# Nanobody substitutions against a bacterial sugar phosphatase

The target is bacterial D,D-heptose 1,7-bisphosphate phosphatase.

Target sequence: MKTAVFADRDGTLCEERGYLSDPDGVALLPGAARGVAMLNRAGVAVVVVSNQSGVARGMFGEEQVRAVNARLVELLAEQGARVDGVYYCPHHPRHGAPPYRRECGCRKPAPGMARKAAADLGLDLARCFTVGDKASDVLLARNAGCRAGVLVLTGYGAEQQQALEAAGRAADYTAGDFLSAARWILCELDPGCDTE

Starting nanobody, numbered sequentially: QWQLVESGGGLVQAGGSLRLSCTASGFTVSDYNMGWYRQTAGNEREWVAFIHSGGYTMYADSVKGRFTISRDNAKNTVYLQMNSLKPEDTAVYYCATEVLLVEEETYYWGQGTPVTVSS

Backbone model:
Amino acid sequence: MKTAVFADRDGTLCEERGYLSDPDGVALLPGAARGVAMLNRAGVAVVVVSNQSGVARGMFGEEQVRAVNARLVELLAEQGARVDGVYYCPHHPRHGAPPYRRECGCRKPAPGMARKAAADLGLDLARCFTVGDKASDVLLARNAGCRAGVLVLTGYGAEQQQALEAAGRAADYTAGDFLSAARWILCELDPGCDTE
Amino acid sequence: QWQLVESGGGLVQAGGSLRLSCTASGFTVSDYNMGWYRQTAGNEREWVAFIHSGGYTMYADSVKGRFTISRDNAKNTVYLQMNSLKPEDTAVYYCATEVLLVEEETYYWGQGTPVTVSS
């Protein structure tokens, strides 16, 4: 597979709850499963990439992160949607305690998770997209050399849109939710799309 | 321009209660994630409680069942109700909001309100 979408977890595929640590608290956002399934049918890999600084901050452990991620994958699968990879960064450079308080290459917008997924799955990053509700998801696309970064207006998206515009760093596309983002991405991949 | 002002700290006997208040100006508390932190001399600030902009709450293990975070949007104020206080709860308590910047986050902090729990 050469094309992928790097999707944020919280506020993009499932409800944003701050520092989600309980698998029973995972609730898919409207359109998330449909958007993932559309990408699946088009042969576009779907890779979850998330910053989980709650680990560094001592709010929960990596076991809780893995449990929440497993529940997300399970809920998507129940709706016929497949995730091709799951990556997270448990670090923060300024908060918490060692070993999780550290500078790292994986915390978005740094490209380490995208690069690792590309190596693991055989992806061409120049053909990939990022989708998320935060500025770090948009900037990940640029730092990893992706084709485009998409901001969704779920979660923190409206606030983050304003911040990006004020900084002169607007997303390549802004979508109301993950389903709309998936549609735009598929249209970008299909030269015939704008004939409508 | 953004300010957080804590109040309500003081001296209390073990087993007692206090309610801390954090009044914001320059922004609306319900638009942001708000938290309480505490600090003893020579140590880093320790997270205590968190309220998501959507109302979801979370607590450090050391205070679960004893402390409750809440907010009053009409007063633009966040509260920390502290019950069954222990000497170990003695600290300066800070209110904070996390603001997501383009490439990183930052915190706006209050000045702190001291709490002393005597045995």

All structures and binding effects here are computed, not measured.

## 1. F50L

Q: The starting nanobody is the first template. Its CDR2 residue F50 rests against target G18 and Y19. What does F50L do?

A: The variant is predicted to bind worse. Leucine keeps the Y19 contact but loses G18, probably because it has less reach than the ring.

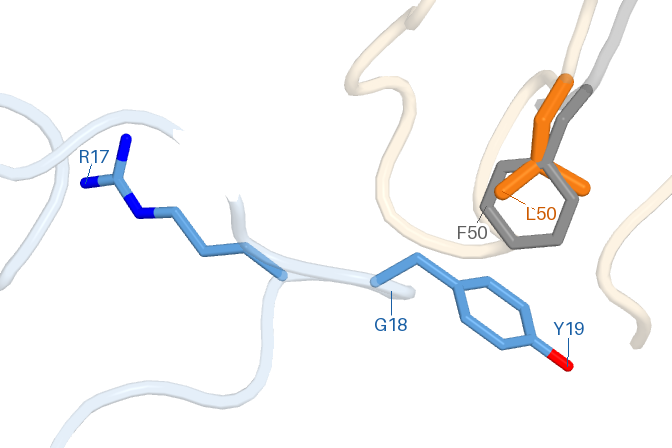
F50L beside target R17, G18 and Y19, with the old side chain gray, the new one orange and target residues blue. Only one of the repeated predictions is pictured each time, with dashes for its possible hydrogen bonds; the text counts only contacts that most of the models share.

## 2. E105D

Q: In CDR3, E105 forms salt bridges with target R57 and R107 and a hydrogen bond with target H92. How does E105D fare?

A: Predicted binding is worse. The variant cannot be placed reliably, so the cause is uncertain, though a shorter acid may struggle to span these partners.

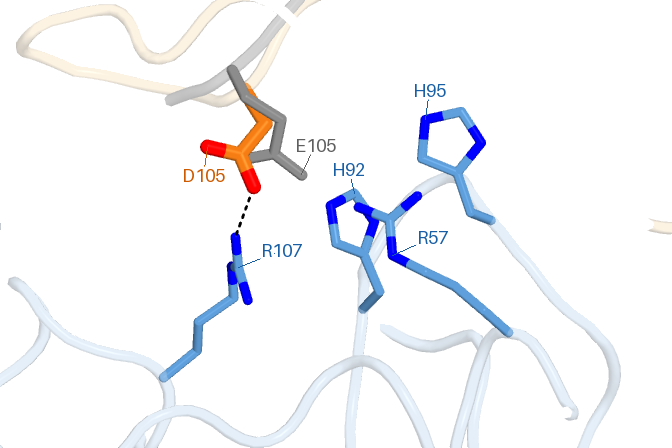
E105D with target R57, H92, H95 and R107.

## 3. E105D + Y107F

Q: Near that same glutamate, binder Y107 hydrogen-bonds to target R57 and touches target H95. What happens with E105D + Y107F?

A: The pair is predicted to bind about as well as the template, which stays. D105 keeps the bridge to target R107 and gains a backbone hydrogen bond with target R94, although binder E104 loses its R94 bridge. F107 lies against R57 and H95, and apparently offsets the cost of E105D.

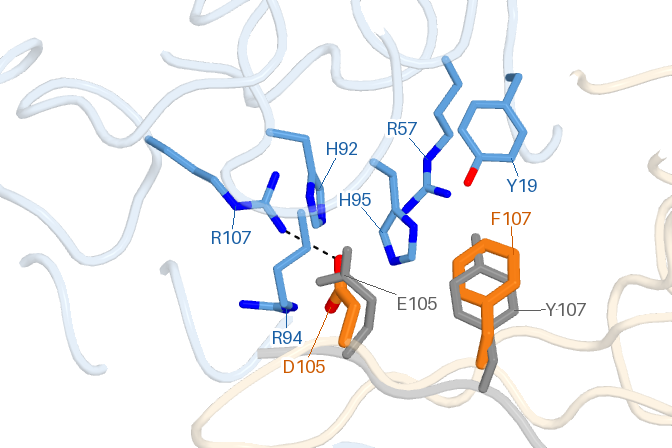
E105D + Y107F with target R57, H92, R94, H95 and R107.

## 4. Y56V + E104R

Q: CDR2's Y56 leans on target R17, while CDR3's E104 pairs with target R94. What follows from Y56V + E104R?

A: This variant is predicted to bind worse, and its geometry is unresolved. Placing arginine opposite R94 may cause repulsion, but the two effects cannot be separated.

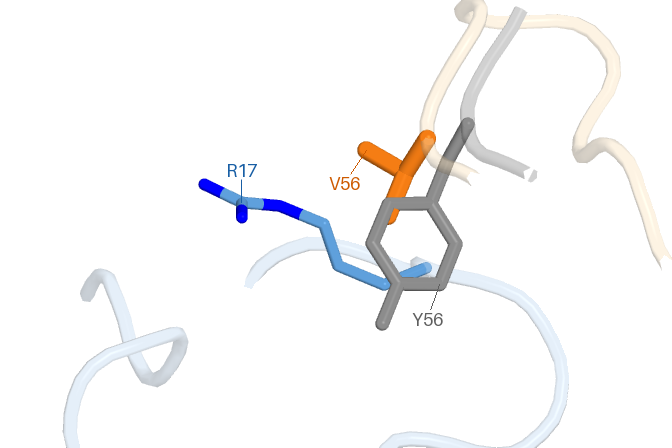
Y56V beside target R17.

## 5. E103D

Q: In CDR3, E103 touches target L139 and forms a salt bridge with target R169. What is the effect of E103D?

A: Predicted binding is essentially unchanged, and the template keeps E103. Aspartate loses the bridge and only grazes L139, suggesting that this charge pair contributes little.

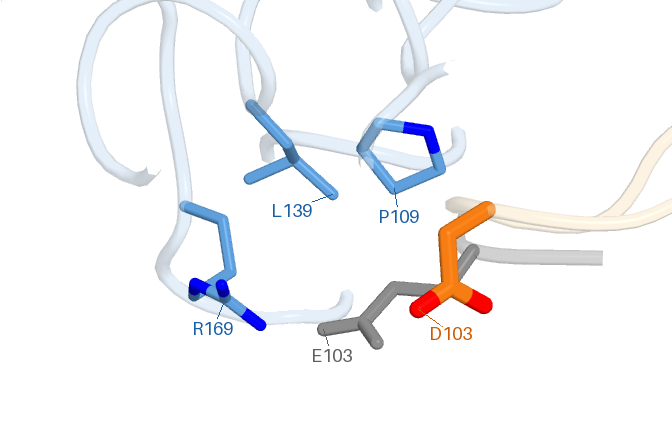
E103D with target P109, L139 and R169.

## 6. F50Q + V102N

Q: Binder F50 covers target G18 and Y19, and CDR3's V102 nestles among the target's helical residues A135, A163 and L164. What about F50Q + V102N?

A: It is predicted to bind far worse. No dependable structure emerges, but both substitutions put polar amides at packing sites, where shedding water is probably costly.

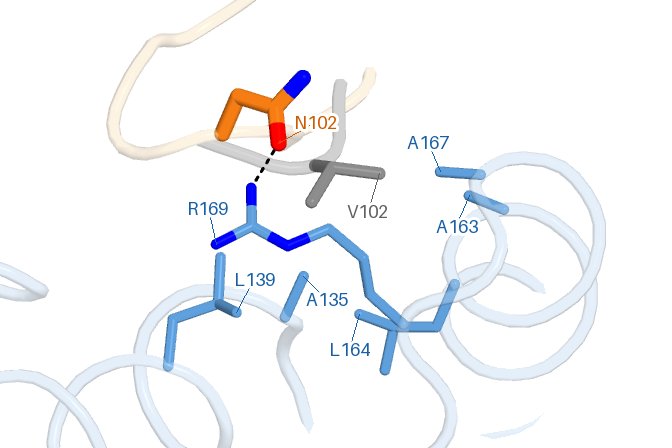
V102N with target A135, A163, L164 and their neighbors.

## 7. E98M

Q: CDR3's E98 hydrogen-bonds to target Y19 and forms a salt bridge with target R57. How does E98M compare?

A: Far worse binding is predicted, with no clear placement on the target. Methionine is similar in length but uncharged, so the carboxylate is likely what matters.

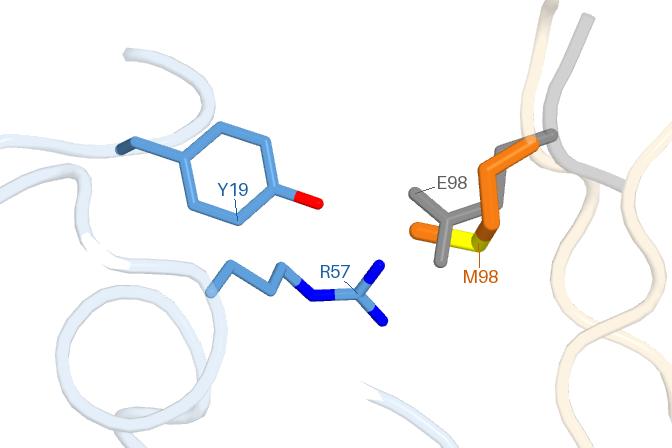
E98M with target Y19 and R57.

## 8. L100T + E103Y

Q: CDR3's L100 lies against target K134 and Y156, with a backbone hydrogen bond to Q160. Binder E103 meets target L139 and R169. What does L100T + E103Y do?

A: The combination is predicted to bind far worse, and its contacts are uncertain. Small, polar threonine may fill leucine's space poorly, although this variant does not isolate it.

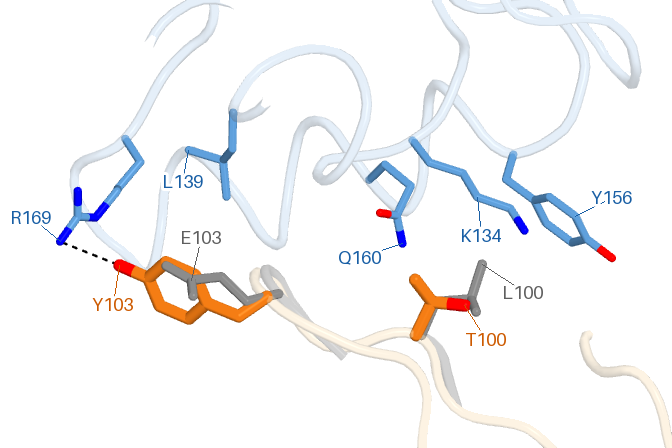
L100T + E103Y with target K134, L139, Y156, Q160 and R169.

## 9. F50M

Q: F50M replaces the binder ring that covers target G18 and Y19. What is the result?

A: The variant is predicted to bind about equally well, and F50 stays. Methionine retains both contacts, unlike leucine, so reach may matter more than aromaticity.

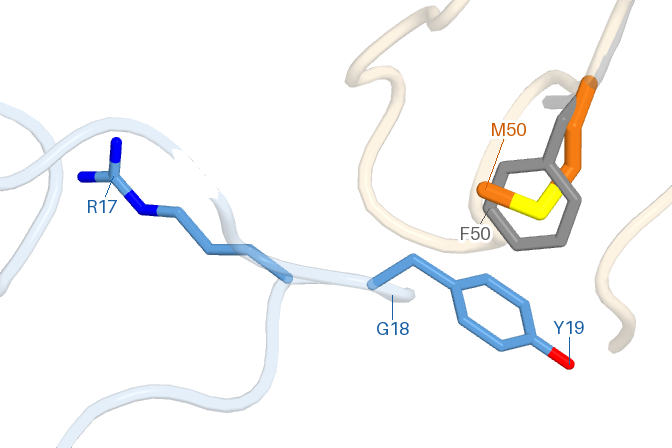
F50M with target R17, G18 and Y19.

## 10. E98V + V102L

Q: Binder E98 engages target Y19 and R57, and binder V102 touches target A135, A163 and L164. How does E98V + V102L fare?

A: It is predicted to bind far worse and yields no trustworthy structure. Losing the acid could be enough, as with E98M, and leucine may also crowd its site.

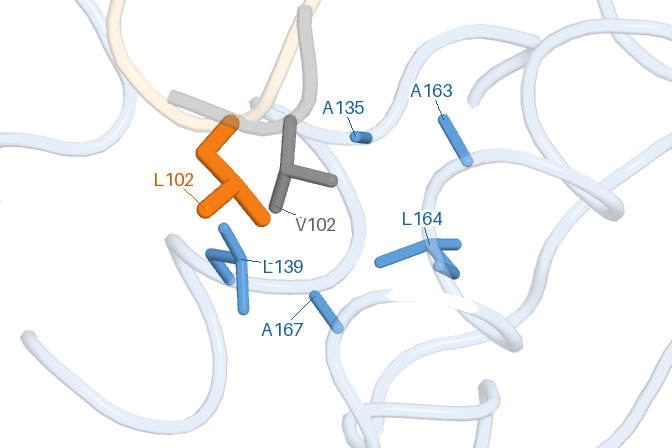
V102L with target A135, L139, A163, L164 and A167.

## 11. H52E + V102F

Q: CDR2's H52 contacts target E16 and R17, while binder V102 occupies the patch around target A163. What happens with H52E + V102F?

A: Predicted binding is far worse. Without a reliable model, two explanations remain plausible: the new acid repels E16, or phenylalanine overfills the patch.

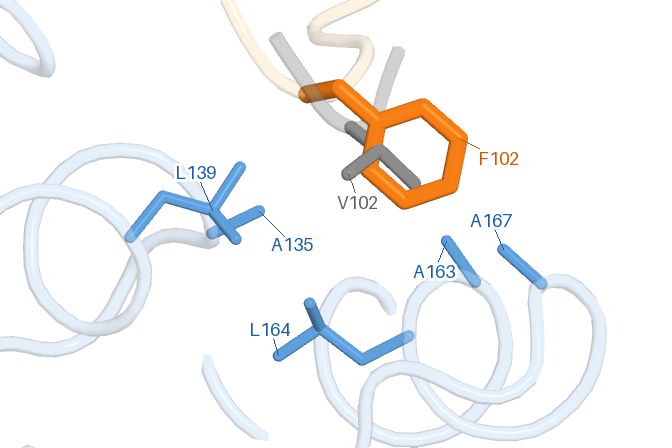
V102F with target A135, L139, A163, L164 and A167.

## 12. S53R

Q: S53 in CDR2 makes no lasting contact with the target. What does S53R change?

A: This variant is predicted to bind far better and becomes the template. R53 forms a salt bridge with target E159, lies against Y156 and hydrogen-bonds to the G155 backbone. Binder H52 also gains a hydrogen bond to target E16. Arginine's length and charge probably recruit a surface that serine cannot reach.

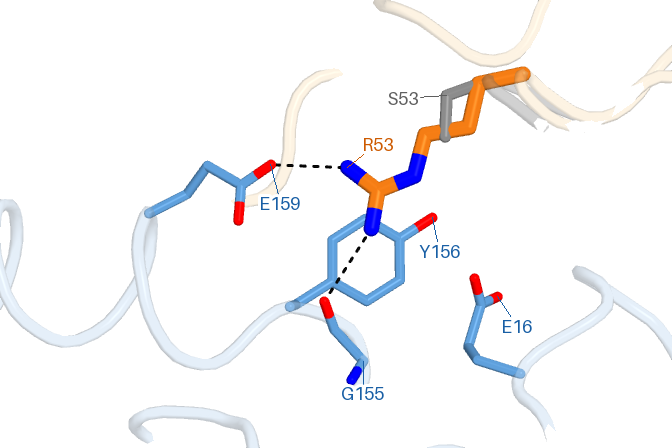
S53R with target E16, G155, Y156 and E159.

## 13. M58K + Y107D

Q: CDR2's M58 touches target Y19, and binder Y107 meets target R57 and H95. How does M58K + Y107D compare?

A: Better binding is predicted, so both substitutions join the template. K58 keeps the Y19 contact and hydrogen-bonds to target S21. D107 forms a salt bridge with R57 and a hydrogen bond with H95, and framework Y37 now contacts both. These gains seem to outweigh binder E105's lost bonds to target R57 and H92, though neither substitution can take sole credit.

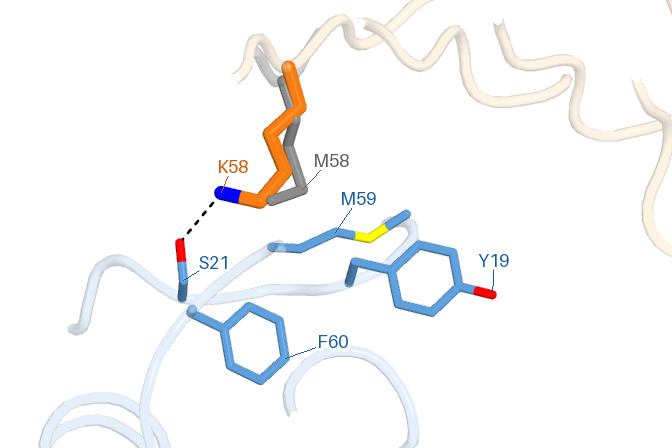
M58K with target Y19, S21, M59 and F60.

## 14. Y56Q + E103Y

Q: Binder Y56 rests on target R17, and binder E103 pairs with target R169. What follows from Y56Q + E103Y?

A: The pair is predicted to bind better and is carried forward. Q56 has no stable contact, while Y103 lies against target L139 and hydrogen-bonds to R169. Tyrosine's ring and hydroxyl plausibly suit this mixed surface, but Y56Q may contribute too.

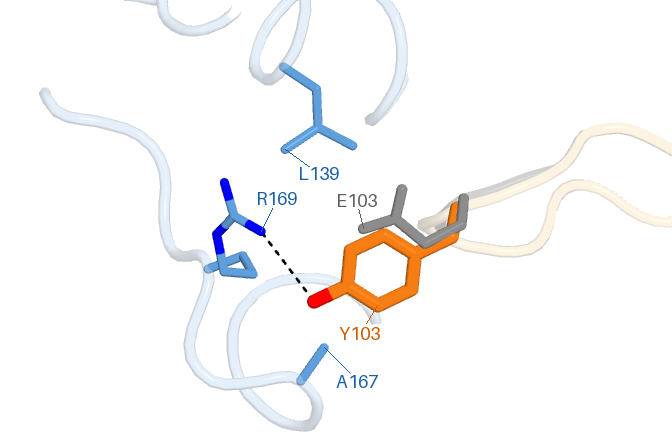
E103Y with target L139, A167 and R169.

## 15. N33V + E104Q

Q: CDR1's N33 hydrogen-bonds to target Y156, and binder E104 bridges to target R94. What does N33V + E104Q do?

A: It is predicted to bind far worse. V33 only brushes target Y19 and Y156, and Q104 disengages. Hydrogen bonds from binder R53 to target G155 and binder T106 to R94 also vanish. Losing polar links at both sites probably explains the drop.

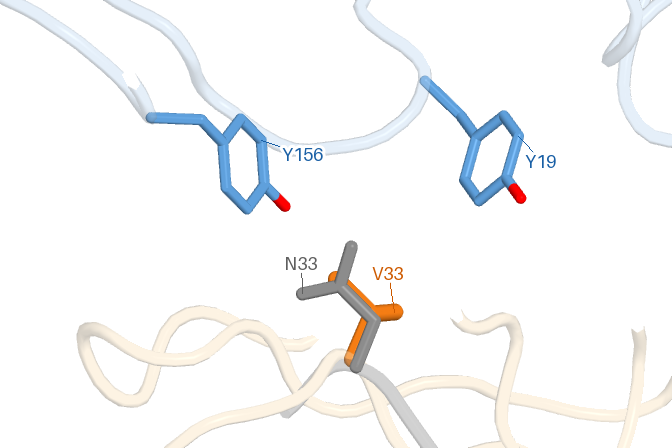
N33V with target Y19 and Y156.

## 16. N33D + Y103F

Q: Binder N33 bonds to target Y156, while binder Y103 engages target L139 and R169. What about N33D + Y103F?

A: Far worse binding is predicted. D33 keeps its hydrogen bond, but F103 trades tyrosine's contacts for packing against target A167 and R169. Binder E104 and T106 also lose their bonds to target R94. These losses or the added charge could be responsible.

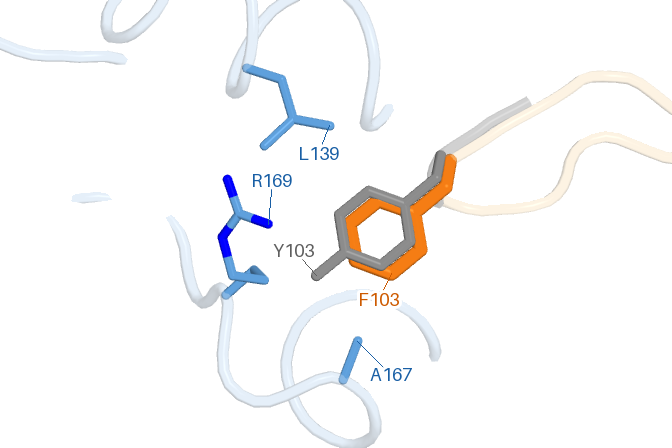
Y103F with target L139, A167 and R169.

## 17. D107E

Q: Binder D107 bridges to target R57 and hydrogen-bonds to target H95. What is the effect of D107E?

A: The variant is predicted to bind far worse. E107 keeps both bonds, and binder E105 regains its links to target R57 and H92, but binder E104 and T106 lose theirs to target R94. The longer acid may shift the loop away from R94.

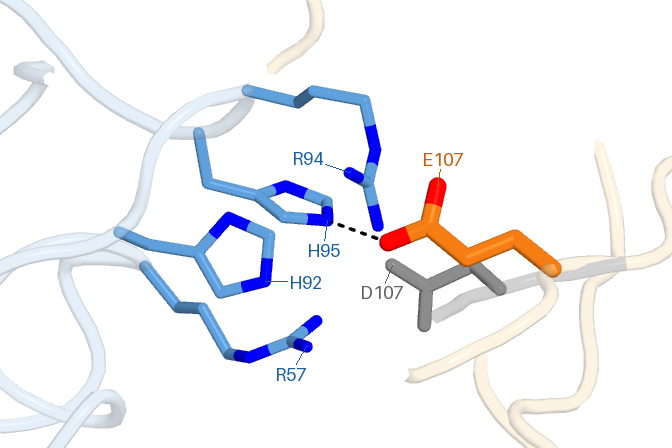
D107E with target R57, H92, R94 and H95.

## The best design and what the target wants

The best design is variant 14, carrying S53R + Y56Q + M58K + E103Y + Y107D. It is predicted to bind far better than the starting nanobody, with a confidently modelled interface.

Final sequence: QWQLVESGGGLVQAGGSLRLSCTASGFTVSDYNMGWYRQTAGNEREWVAFIHRGGQTKYADSVKGRFTISRDNAKNTVYLQMNSLKPEDTAVYYCATEVLLVYEETDYWGQGTPVTVSS

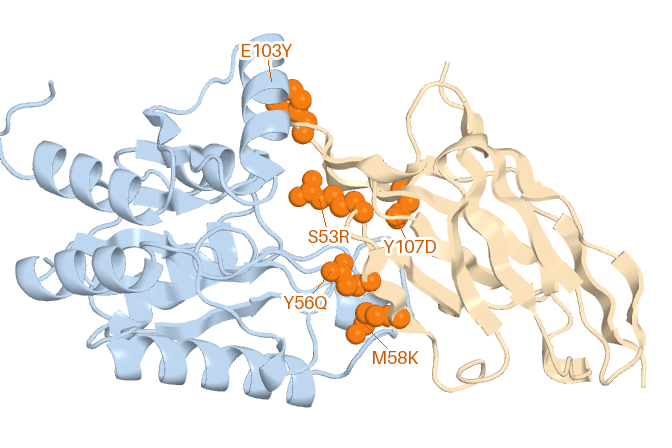
The final complex, with the target pale blue, the binder pale orange and side chains that differ from the start as orange spheres.

The predictions favor CDR3 acids facing the target's arginines: binder E98 and D107 at R57, E104 at R94, and E105 at R107. Length matters alongside charge, with aspartate preferred to glutamate at 107. In CDR2, they favor arginine at 53, reaching target E159. Binder K58, D107 and Y103 are also favored, though each arrives with a second substitution.

For packing, the predictions favor phenylalanine or methionine at binder position 50. Paired substitutions suggest keeping nonpolar L100, compact V102 and the hydrogen-bonding amide of N33. The predictions argue against removing the acid at 98, putting polar groups at nonpolar packing sites, or enlarging V102. They also caution against substitutions, even conservative ones, that detach CDR3 from target R94.